# Tuning a nanobody against a tetratricopeptide repeat protein

The starting design is a nanobody that lays its third binding loop, CDR3, across helices and adjoining loops of a tetratricopeptide repeat protein from Cytophagaceae. All structures and binding effects described here are computed predictions, not laboratory measurements.

Target sequence: MNRREIILSEIKENPQNPFNYYLLAVEERSSGSITSSIEILYELKLNFPDYHPTYYTLAELLYQSDRNTEATSVAEEGIIKAKDLQLLKVSRELEQLILLND

Starting nanobody: QVQLVESVGGLVQPGDSLRLSCAASGPTFSLLSMAWFRQVPGKEREFVSHISSGGSTKYADSVEGRFTISRDSAKRTVYLQMNTLAPEDTAAYYCAARDYDGKFVRARVLYDSWGQGTLVTVSS

Computed backbone of the complex, before any changes:
């Protein structure tokens, strides 16, 4: 089984675990399926808003896709979430992402 | 894998209604969660609606309030009732299925069975 098939099997066995959907988005990105990766990450943000890894990856992909207003909005949501979770390094990384694409 | 066959679509006027059906072959219909996606030529296939094996539903924002998904276990069929159709609803509509439930329903990659698609045209 290839890596996508393994991840999809894990999703089927444990459909409530946000990590598996994040892995799927990363796999889609690495295989060149950028639109699919963004789609998965938006649903991950919708269904698991406290899963903080979503925000950086989604914002980065949106910047790379010339969807800058969306990207900044996602990154700003991620900054708020990271501060709520007391993850200062994550918050700073998101702030830097916004500045790099300003 | 399940075979899925959509009904014939149609050409309709703005404001009209149309019902699509998707018949699923095989004995596992009761285990399936199913979805409708649509595709405008030159664009990516996009989520329209989902129904779980137990009948719970979700909708894309653009169709919520206008479209209704339902299922009929006796006929092994899922329906999409499309009301108040507008030219923006013109697309090829695809039925999709998977054999598990979960709240993560919008990503195409999660579905392993797909129909051939059926064209719905809403005149402008």

Numbering runs sequentially along each chain, without an antibody scheme. The binder's Phe104 nestles among target Tyr21, Ile40, Glu43 and Leu44, while binder Tyr100, Val109 and Leu110 add nonpolar contacts. The loop's backbone hydrogen-bonds to target Glu43 and Asn47. Binder Asp99 and Arg108 form salt bridges with target Lys12 and Glu39, respectively, and framework Glu44 rests against target Thr35.

Each trial starts from the best design so far, and swaps carry forward only where stated.

## Trial 1: Asp99 to Glu

Here Asp99 to Glu sharply lowers predicted binding. Aspartate pairs with target Lys12, but the variant cannot be placed reliably. Glutamate keeps the charge, so its extra length may be awkward in this version of the loop.

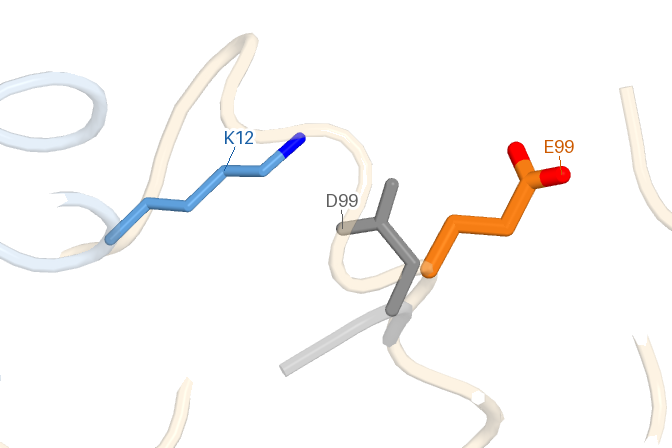
Asp99 to Glu overlaid on the earlier pose near target Lys12, with the old side chain gray, the new one orange and the target blue. In every panel, a dashed line is a polar contact in that particular model; the text goes by what most predictions agree on, which may be fewer bonds.

## Trial 2: Arg108 to Ser

Following Arg108 to Ser, the target is predicted to be bound about as well as before. Serine gives up the salt bridge and only grazes target Glu39, suggesting that the bridge contributes little overall.

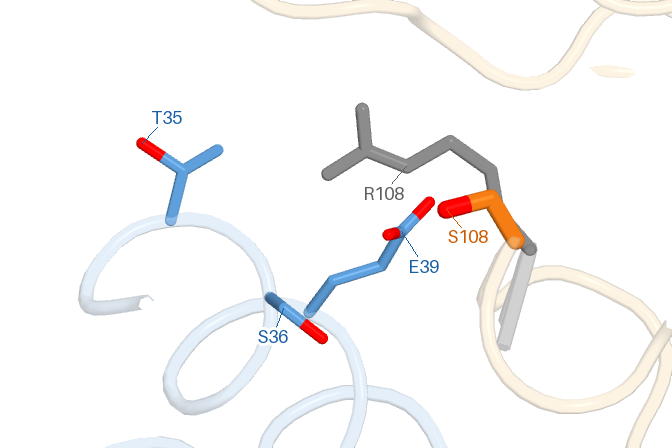
Arg108 to Ser near target Thr35, Ser36 and Glu39.

## Trial 3: Leu110 to Thr

Leu110 to Thr yields a binder expected to grip far less firmly. Leucine leans on target Ile11, whereas the variant has no dependable placement. Threonine's polar hydroxyl may suit this greasy neighbor poorly.

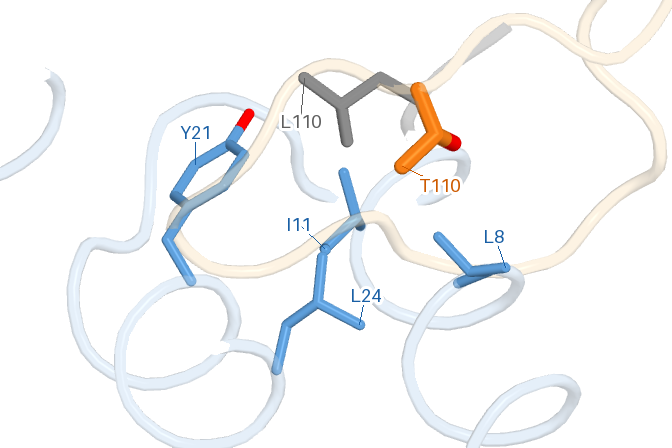
Leu110 to Thr overlaid on the earlier pose near target Leu8, Ile11, Tyr21 and Leu24.

## Trial 4: Tyr100 to Lys

Here Tyr100 to Lys greatly lowers modelled binding. The ring lies against target Ile11 and Lys12, while lysine merely brushes the latter. Losing a broad surface and bringing like charges together probably both hurt.

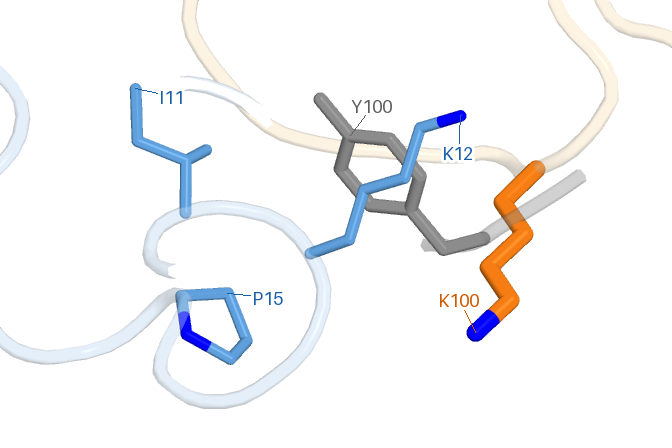
Tyr100 to Lys near target Ile11, Lys12 and Pro15.

## Trial 5: Lys103 to Leu

Following Lys103 to Leu, the target is predicted to be bound less well. Hydrogen bonds to target Asn47 disappear, and contact with it and target Phe48 becomes faint. One lost bond uses the binder's backbone, so leucine may shift the loop.

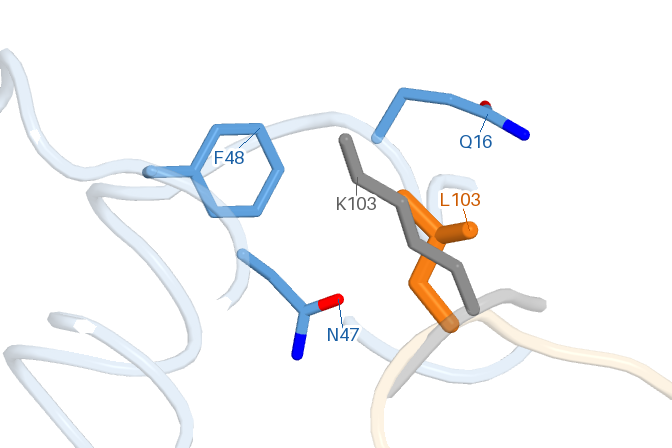
Lys103 to Leu near target Gln16, Asn47 and Phe48.

## Trial 6: Lys58 to Asn, Val105 to Tyr, Arg108 to Tyr

These swaps yield a binder expected to grip less firmly. Position 58 loses a glancing contact with target Asn47, Tyr105 retains the backbone bond to target Glu43, and Tyr108 trades the salt bridge for contact with target Ser36. No single swap can be blamed.

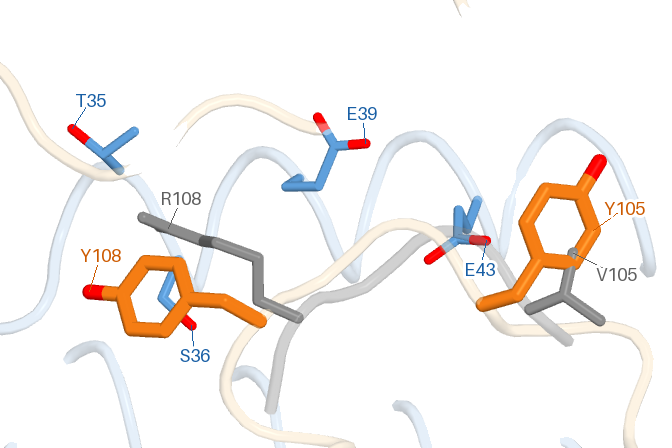
Arg108 to Tyr and Val105 to Tyr near target Thr35, Ser36, Glu39 and Glu43.

## Trial 7: Lys58 to Met, Tyr100 to Trp, Phe104 to Ile

Here the combination steeply lowers predicted binding, and no trustworthy pose emerges. Reshaping two aromatic contacts, at binder positions 100 and 104, may spoil the fit, but the three swaps' effects cannot be separated.

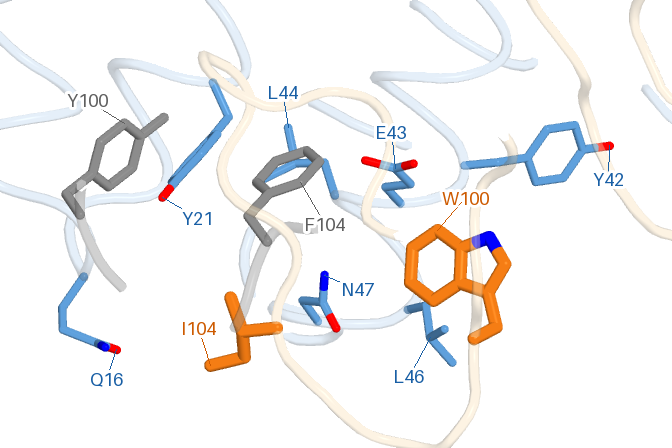
Phe104 to Ile and Tyr100 to Trp with target residues including Tyr21, Glu43 and Leu44.

## Trial 8: Gly102 to Ser

Following Gly102 to Ser, the target is predicted to be bound better than by the best design so far. Glycine only skims target Pro15, whereas serine hydrogen-bonds to target Tyr21. That bond plausibly anchors the loop, and binder Phe104 shifts its contacts from target Ile40 to Asn47 and Phe48. The swap carries forward.

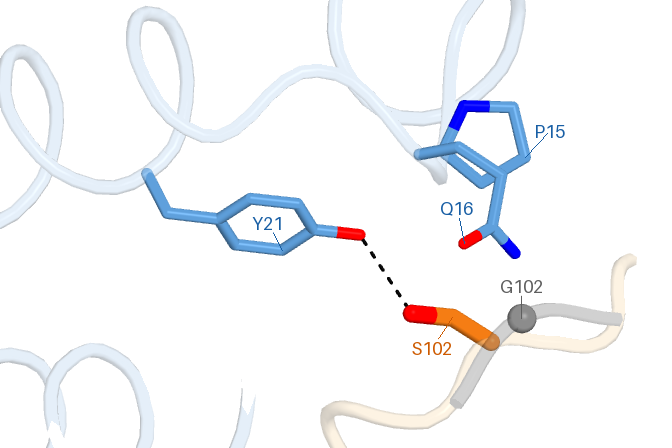
Gly102 to Ser near target Pro15, Gln16 and Tyr21.

## Trial 9: Phe104 to Leu

Phe104 to Leu yields a binder expected to grip far less firmly. Phenylalanine touches target Tyr21, Glu43, Leu44, Asn47 and Phe48, while the variant's position is uncertain. Leucine is hydrophobic too, but probably cannot match the flat ring's coverage.

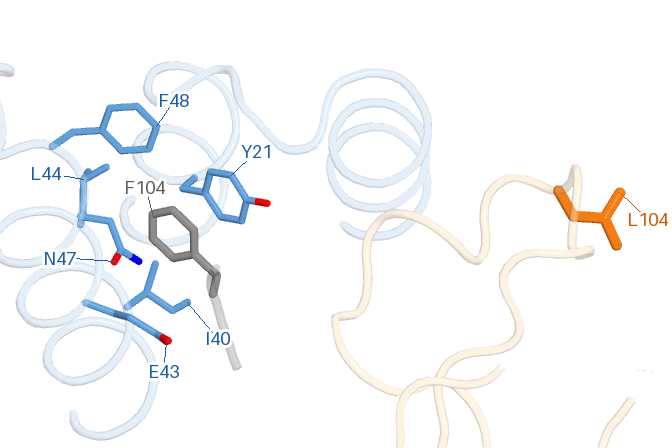
Phe104 to Leu overlaid on the earlier pose near target Tyr21, Leu44 and Phe48.

## Trial 10: Phe104 to His

Here Phe104 to His drastically lowers computed binding, again without a reliable pose. Histidine keeps a ring, but a smaller, more polar one that likely suits target Leu44 and Phe48 poorly.

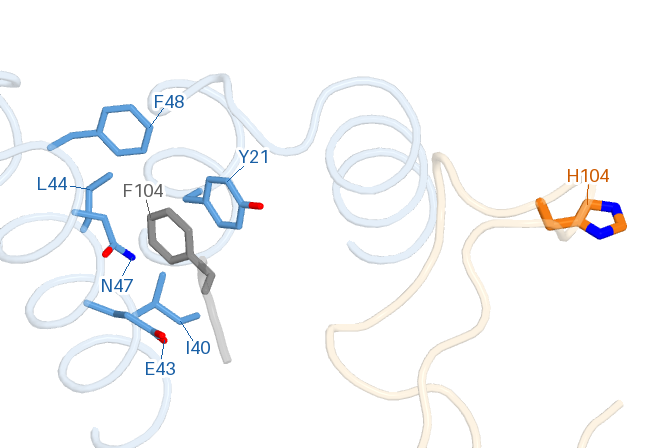
Phe104 to His overlaid on the earlier pose near target Tyr21, Leu44 and Phe48.

## Trial 11: Asp101 to Ser

Following Asp101 to Ser, the target is predicted to be bound far worse. The variant finds no convincing placement, although aspartate hardly reaches target Pro15. The contacts do not explain this; aspartate may support the loop's own shape.

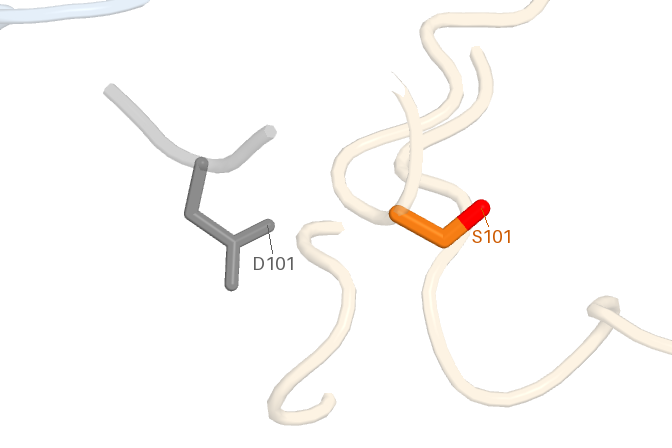
Asp101 to Ser overlaid on the earlier pose, with no target residue close enough to draw.

## Trial 12: Ala107 to Arg

Ala107 to Arg yields a much weaker predicted grip. Alanine lightly touches target Glu39, Ile40 and Glu43, and the variant has no clear pose. Arginine may be too bulky here, despite the attractive acidic neighbors.

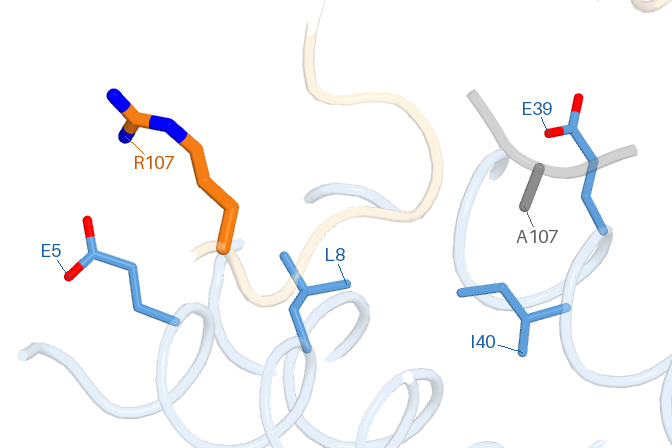
Ala107 to Arg overlaid on the earlier pose near target Glu5, Leu8, Glu39 and Ile40.

## Trial 13: Phe104 to Tyr, Arg106 to Lys, Ala107 to Tyr

Here the three swaps greatly lower modelled binding. All the original residues lie against target Glu43, and the new arrangement is unresolved. An added hydroxyl at 104 or crowding at 107 could be responsible, but neither is isolated.

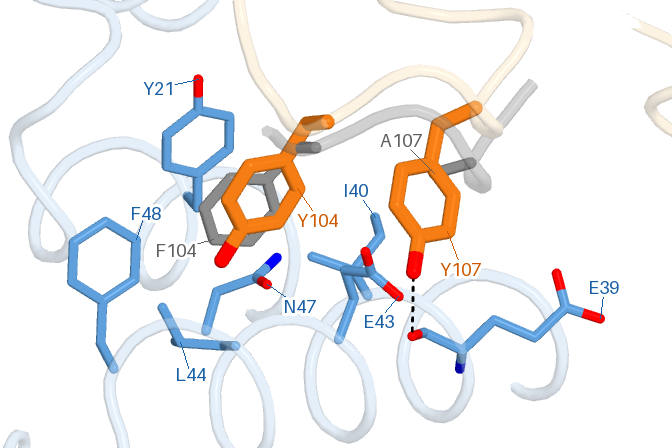
Phe104 to Tyr and Ala107 to Tyr with target residues including Tyr21, Glu39 and Glu43.

## Trial 14: Phe104 to Trp

Following Phe104 to Trp, the target is expected to be bound less well. Tryptophan meets the same target residues, so contacts alone do not explain the loss. Its larger ring may fit less comfortably.

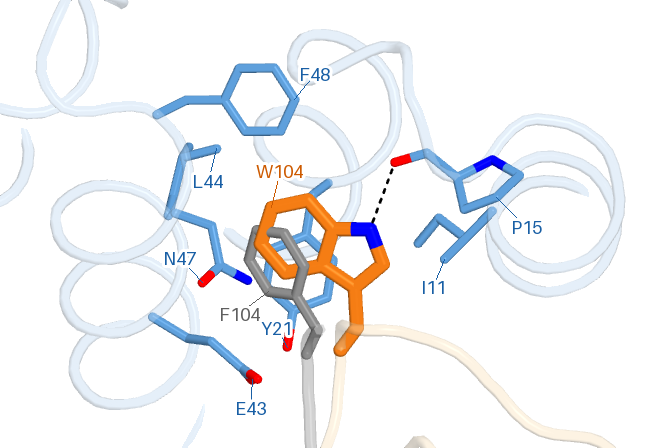
Phe104 to Trp near target Tyr21, Glu43, Leu44, Asn47 and Phe48.

## Trial 15: Ser102 to Val, Phe104 to Leu, Ala107 to Pro

These swaps yield a binder predicted to grip far less firmly, with no credible placement. Valine lacks serine's hydroxyl for bonding to target Tyr21. Leu104 is already damaging alone, so the cost of the other two swaps is unknown.

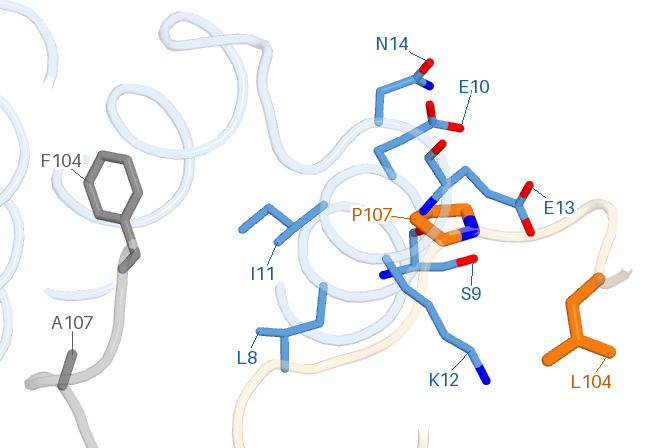
Phe104 to Leu and Ala107 to Pro overlaid on the earlier pose, with target Leu8 through Asn14.

## Trial 16: Arg106 to Asn

Here Arg106 to Asn keeps predicted binding roughly steady. Both residues press against target Glu43 and bond to it through their backbone, which probably explains the tolerance. Arginine stays.

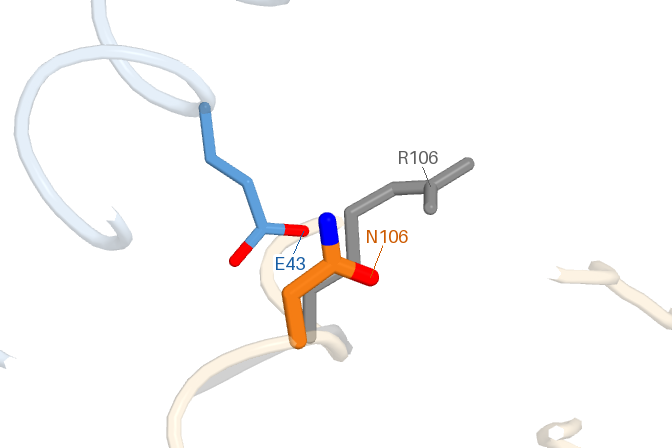
Arg106 to Asn near target Glu43.

## Trial 17: Arg108 to Ser

Following Arg108 to Ser, now alongside Ser102, the target is predicted to be bound better. Neither residue at 108 holds a steady target contact in this setting, but binder Arg106 gains contact with target Glu39, and binder Ala107 with target Ile40. The smaller side chain may let its neighbors settle closer. This swap, neutral in trial 2, carries forward.

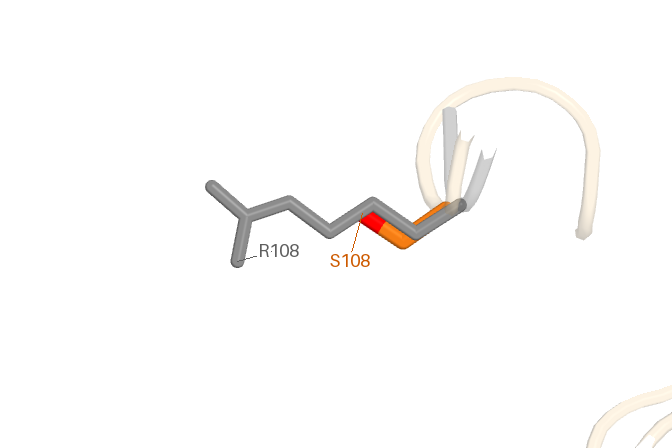
Arg108 to Ser, with no target residue close enough to draw.

## Trial 18: Asp99 to Glu

Asp99 to Glu now yields a binder expected to grip about as firmly as the best design so far. The salt bridge to target Lys12 fades to a light touch. Binder Ser102 and Ser108 may cushion a swap that is costly in trial 1. Aspartate stays.

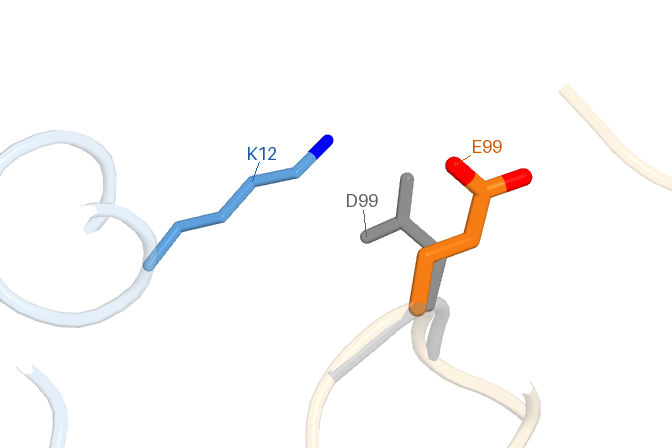
Asp99 to Glu near target Lys12.

## Trial 19: Thr28 to Asp, Lys103 to Pro, Leu110 to Pro

Here the combination raises predicted binding. Pro103 keeps contact with target Asn47 and adds a backbone hydrogen bond to it. Pro110 exchanges scattered light contacts for a seat against target Leu8, while position 28 has no lasting target contact before or after. Binder Ser108 now bonds to target Ser36 and Glu39. The prolines may stiffen the loop in a useful shape, although no swap is isolated. All three carry forward.

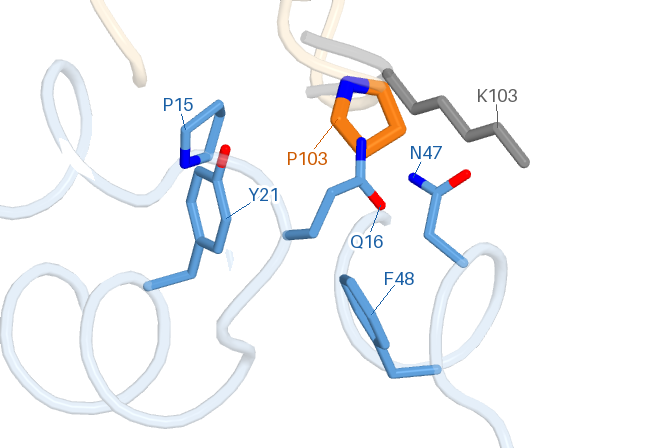
Lys103 to Pro near target Pro15, Gln16, Tyr21, Asn47 and Phe48.

## What this target wants from a binder

The best design overall combines Thr28 to Asp, Gly102 to Ser, Lys103 to Pro, Arg108 to Ser and Leu110 to Pro. It is predicted to bind far better than the start, with a confidently modelled interface.

Final nanobody: QVQLVESVGGLVQPGDSLRLSCAASGPDFSLLSMAWFRQVPGKEREFVSHISSGGSTKYADSVEGRFTISRDSAKRTVYLQMNTLAPEDTAAYYCAARDYDSPFVRASVPYDSWGQGTLVTVSS

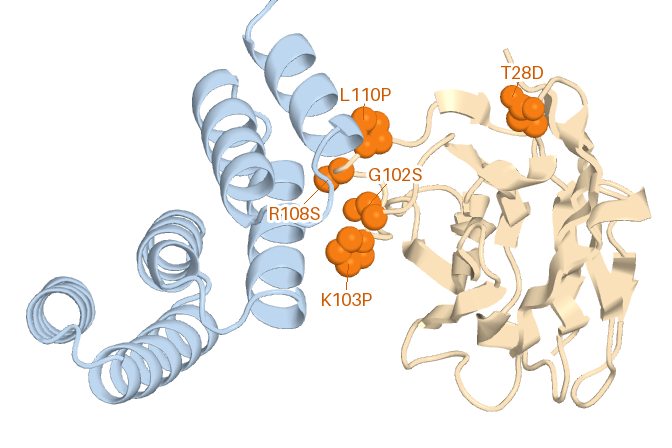
The final complex, with the target pale blue, the binder pale orange and side chains that differ from the start as orange spheres.

The predictions favor a CDR3 built around Phe104, whose ring meets target Tyr21, Ile40, Glu43, Leu44 and Phe48. They also favor Tyr100 against target Ile11 and Lys12, Asp99 paired with that lysine, and Asp101 retained despite its scant contact. Small polar serines suit 102 and 108, where they ultimately bond to target Tyr21 and to target Ser36 and Glu39, respectively.

Backbone bonds run from binder 103 to target Asn47, and from 105 and 106 to target Glu43, so loop shape appears important. Nonpolar residues serve at 109 and 110, and prolines at 103 and 110 are favored as part of a combination.

The predictions argue against replacing Phe104, or placing lysine at 100, leucine at 103, a bulky arginine at 107 or polar threonine at 110. They also favor retesting swaps as the loop changes, since outcomes at 99 and 108 depend on the surrounding design.